The starting design is an 87-residue minibinder that lays its second and third helices against its target, a HicB family antitoxin from a type II toxin-antitoxin system.

Target sequence: MFCISFDTVLLRERATFVAWTPQLDVSSCGDTPDKARQNLRTAVRLFLEEAERKGTLAEILEEAGYARADQADGDRPRVVSTETMHVEVGG

Starting design: DDEDEEEDEDDGEDMRVVTRQFRRAYAKIARLKRRYRLSARAIRSLSRFISVVEEYIGKGNLEMMKLSLFSLEAQFRYVLRRAERRQ

Binder helix 2 mostly faces a helical part of the target, including L46, F47, E50 and R53. Helix 3 lies along the target's strands, near W20 and the stretch from D25 to C29. All structures and effects described here are predictions from a model, and none has been tested by experiment. Each mutation is made in the binder and judged against the working design, the best version so far.

What happens when A74S adds a hydroxyl to a small side chain in helix 3?

Result: The design ranks worse. Serine rests against target S28 just as alanine does, so the contacts alone do not explain the drop. One possibility is that the hydroxyl is partly shielded from water without gaining a hydrogen bond in return. Alanine stays.

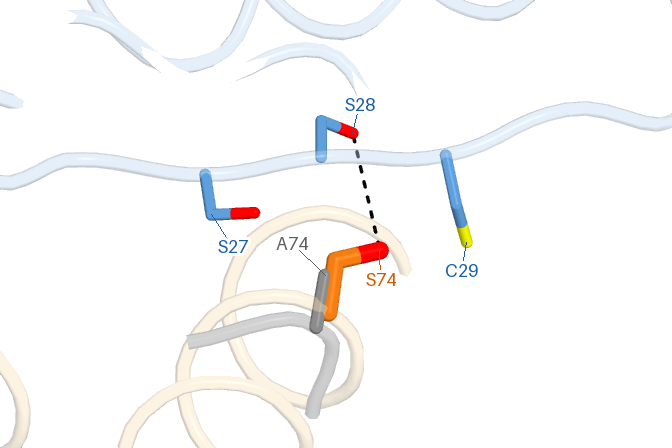
A74S beside target S27, S28 and C29, with the old side chain in gray, the new one in orange and target residues in blue. These views use one predicted model apiece and draw its polar contacts as dashes; the text counts only contacts that most of the models share.

How does F70M, which replaces a ring in helix 3 with a flexible chain, affect the design?

Result: Predicted affinity falls sharply. Binder F70 sits against target C29 and N39, whereas the methionine design cannot be placed reliably on the target. Both residues are hydrophobic, which suggests that the ring's shape matters.

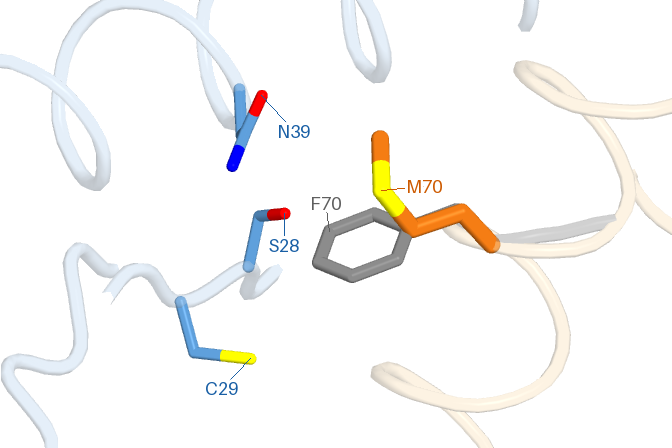
F70M overlaid on the earlier design's pose, near target S28, C29 and N39.

R48K exchanges one positive residue for another in helix 2. What follows?

Result: The mutation is predicted to weaken binding. Arginine touches target F47 and I60. Lysine keeps F47 and forms a hydrogen bond to target T56, but loses I60. The new bond apparently does not make up for the lost packing, and the mutation is dropped.

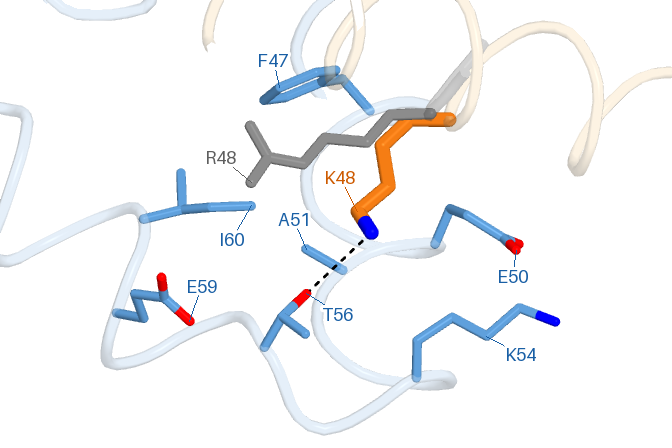
R48K among target F47, E50, T56 and I60.

What does R44N, a shorter and neutral side chain in helix 2, do?

Result: The design ranks about the same. Arginine's salt bridge to target E63 disappears, asparagine finds no lasting partner, and binder R81 stops packing against target E13. These contacts seem to contribute little. The working design keeps R44.

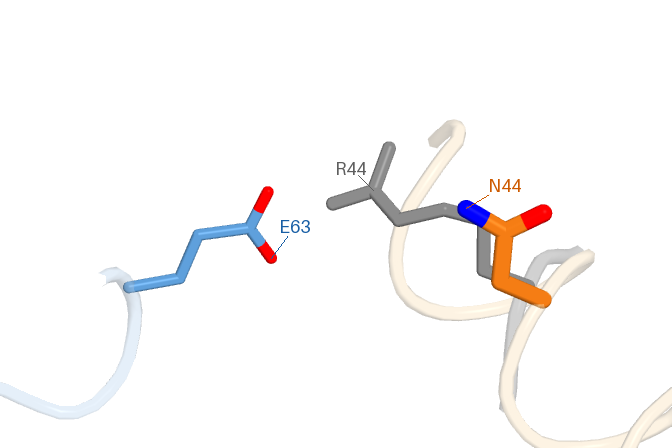
R44N and target E63.

How does the design fare with F70Y, which adds a hydroxyl to the ring?

Result: It ranks far worse. The fit against target C29 and N39 gives way to an uncertain binding arrangement. An aromatic ring is evidently not enough, perhaps because the site has no room or no partner for a polar tip.

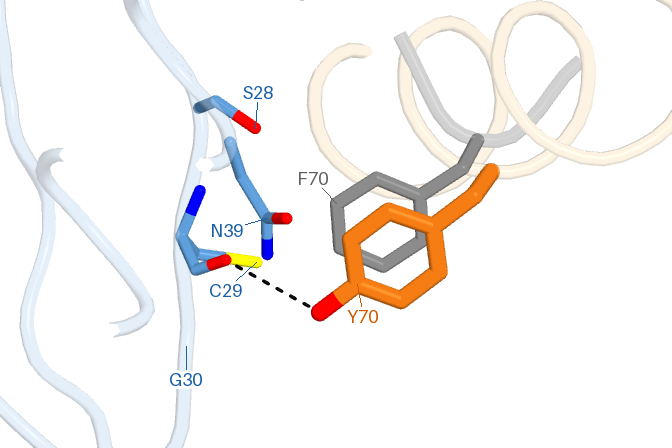
F70Y with target S28, C29, G30 and N39.

What comes of S45F, which turns a small polar residue in helix 2 into a large aromatic one?

Result: This design is predicted to bind much more weakly. Serine only grazes target F47, and with phenylalanine no dependable model of the complex emerges. The gap may be too narrow for a ring, so serine remains.

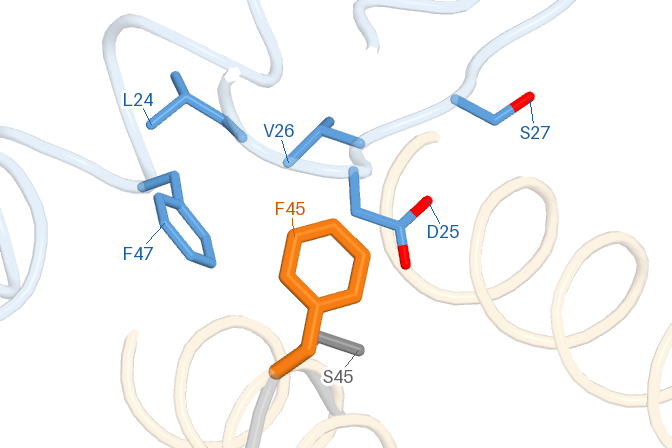
S45F overlaid on the earlier design's pose, near target L24, D25, V26 and F47.

Y78F removes a hydroxyl from a ring in helix 3. How does it compare?

Result: Predicted affinity rises. Tyrosine hydrogen-bonds to target W20 and D25 and packs against both, as well as S27. Phenylalanine keeps only the packing with W20 and S27, while binder Q75 gains a hydrogen bond to target S27. The ring may settle better without a hydroxyl to satisfy. Y78F enters the working design.

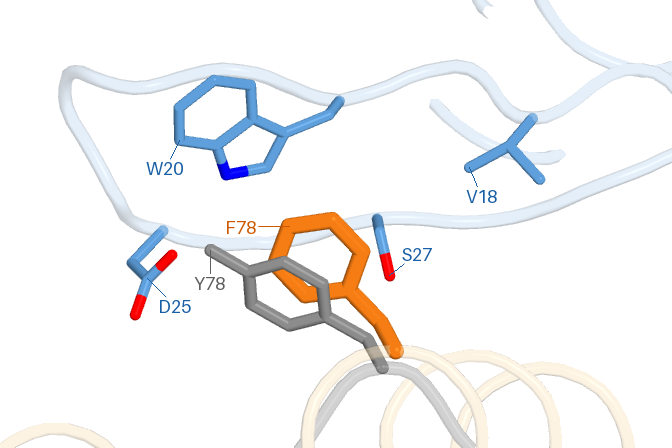
Y78F beside target V18, W20, D25 and S27.

What is the effect of R77W, which trades a charge in helix 3 for a broad ring system?

Result: The design ranks worse and is set aside. Neither residue holds a consistent contact with the target, so the interface offers no direct explanation.

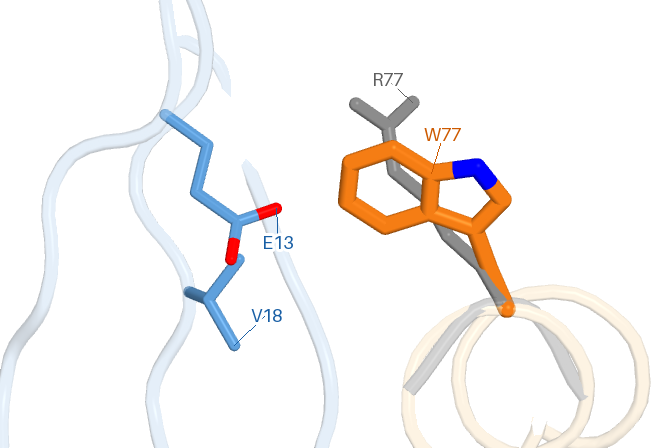
R77W with target E13 and V18.

How does F70L, a branched aliphatic residue in place of the ring, perform?

Result: It is predicted to weaken binding greatly. Where phenylalanine meets target C29 and N39, leucine leaves the binder without a well-defined placement. Together with methionine and tyrosine, this points to a site that suits a flat, wholly nonpolar ring.

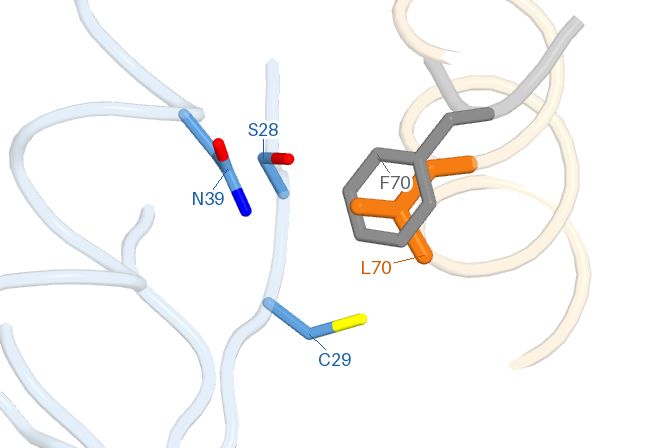
F70L near target S28, C29 and N39.

What if F78M puts a flexible chain at position 78?

Result: The design ranks far worse. Phenylalanine lies against target W20 and S27, but the methionine complex is too uncertain to interpret. Since tyrosine and phenylalanine both support a defined interface, an aromatic face beside the target's tryptophan is probably important. F78 stays.

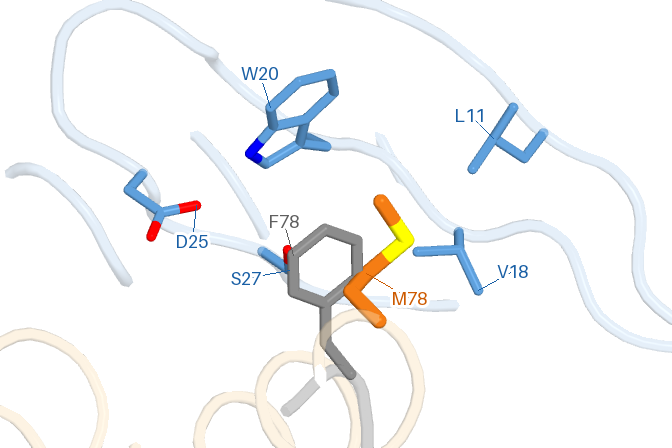
F78M among target L11, V18, W20 and S27.

E55R reverses a charge in helix 2. What is the outcome?

Result: The design is predicted to bind more tightly. Glutamate lies against target R53. Arginine keeps that packing and forms a salt bridge with target E50, which seems to outweigh having the positive R53 close by. Elsewhere, binder R48 gains contact with target A51 and a hydrogen bond to T56, while binder R41 loses its packing against target D25. E55R is carried forward.

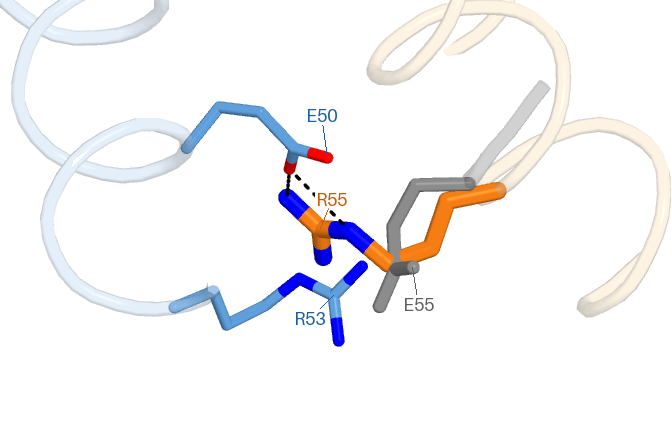
E55R with target E50 and R53.

How does S68Y, which enlarges a side chain in helix 3, change things?

Result: Predicted affinity falls steeply. Serine just brushes target L46, and the tyrosine design has no trustworthy position on the target. As at binder position 45, crowding is a plausible cause, and serine is retained.

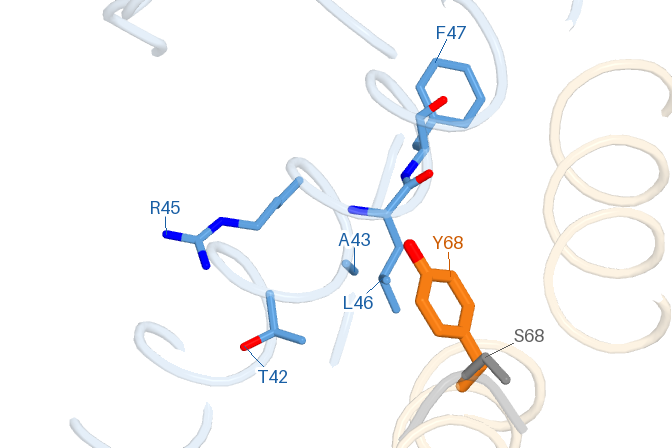
S68Y overlaid on the earlier design's pose, near target T42, A43 and L46.

What happens when S51R adds a long, positive side chain to helix 2?

Result: The design ranks far worse. Serine nestles against target E50. Arginine makes a salt bridge with E50 but also presses against the positive target K54, and binder R48 loses its contacts with target A51 and T56. Repulsion and the disturbed neighbor may together cost more than the bridge provides. S51 stays.

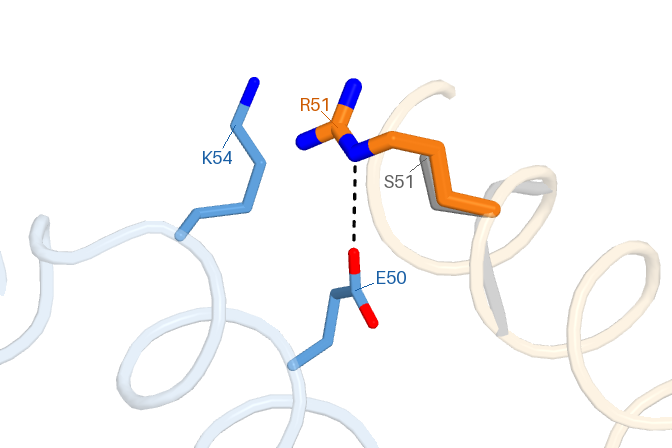
S51R beside target E50 and K54.

R48Y replaces a charged side chain in helix 2 with an aromatic one. How does it fare?

Result: The mutation is predicted to strengthen binding. In the working design, arginine touches target F47, E50 and A51 and hydrogen-bonds to T56. Tyrosine preserves all of this and also reaches target K54 and I60, while binder S45 now packs against target F47. The ring appears to fill this patch more completely. R48Y joins the working design.

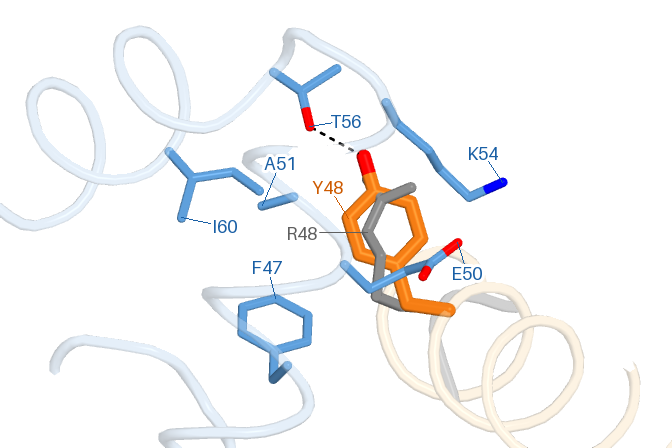
R48Y among target F47, E50, A51, K54, T56 and I60.

What does R82K, a swap of positive residues in helix 3, do?

Result: Predicted affinity is essentially unchanged. Lysine forms the same salt bridge with target D25 as arginine, suggesting that either source of positive charge serves. R82 is left in place.

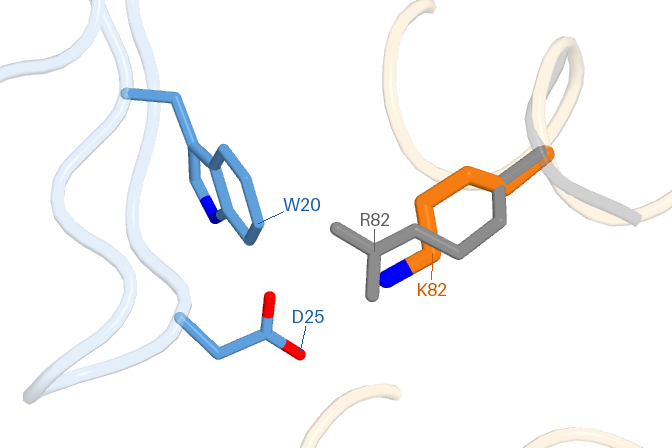
R82K with target W20 and D25.

How does Y48F, which takes the hydroxyl off the ring at position 48, compare?

Result: It ranks about level with the working design. Phenylalanine loses the hydrogen bond to target T56 but still contacts F47, E50, A51, K54 and I60. This implies that packing matters more here than that bond, which the lysine design also makes despite ranking worse. Y48 is kept.

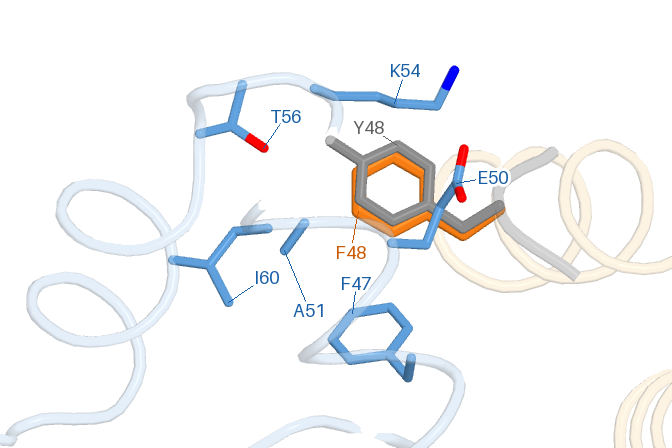
Y48F among target F47, E50, A51, K54, T56 and I60.

The best design of the series carries R48Y, E55R and Y78F. It ranks far better than the start, and its interface is modelled with confidence.

Final design: DDEDEEEDEDDGEDMRVVTRQFRRAYAKIARLKRRYRLSARAIRSLSYFISVVERYIGKGNLEMMKLSLFSLEAQFRFVLRRAERRQ

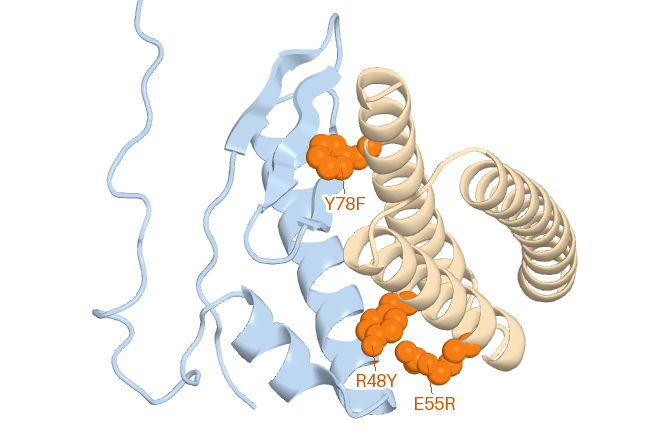
The whole final complex, with the target in pale blue, the binder in pale orange and the side chains that differ from the start as orange spheres.

Against this target, the predictions favor aromatic anchors on both contacting helices. Binder position 70 needs phenylalanine, among the residues tried, against target C29 and N39. Position 78 prefers phenylalanine to tyrosine beside target W20, and position 48 takes either ring on the patch around target F47 and I60. At position 55, arginine paired with target E50 is favored over glutamate.

Binder F49 packs against target V26, A43 and F47, and binder Q75 hydrogen-bonds to the backbone of target D25 and S27, although no mutation here tests either. Some charged positions are more forgiving: binder position 44 tolerates asparagine, and 82 accepts lysine.

The predictions also favor keeping binder positions 45, 51 and 68 small, and alanine over serine at 74. They argue against replacing the rings at 70 and 78 with nonaromatic chains, placing tryptophan at 77, or putting arginine at 51 beside target K54. An added hydrogen bond or salt bridge appears to be a poor trade when nearby packing is lost with it.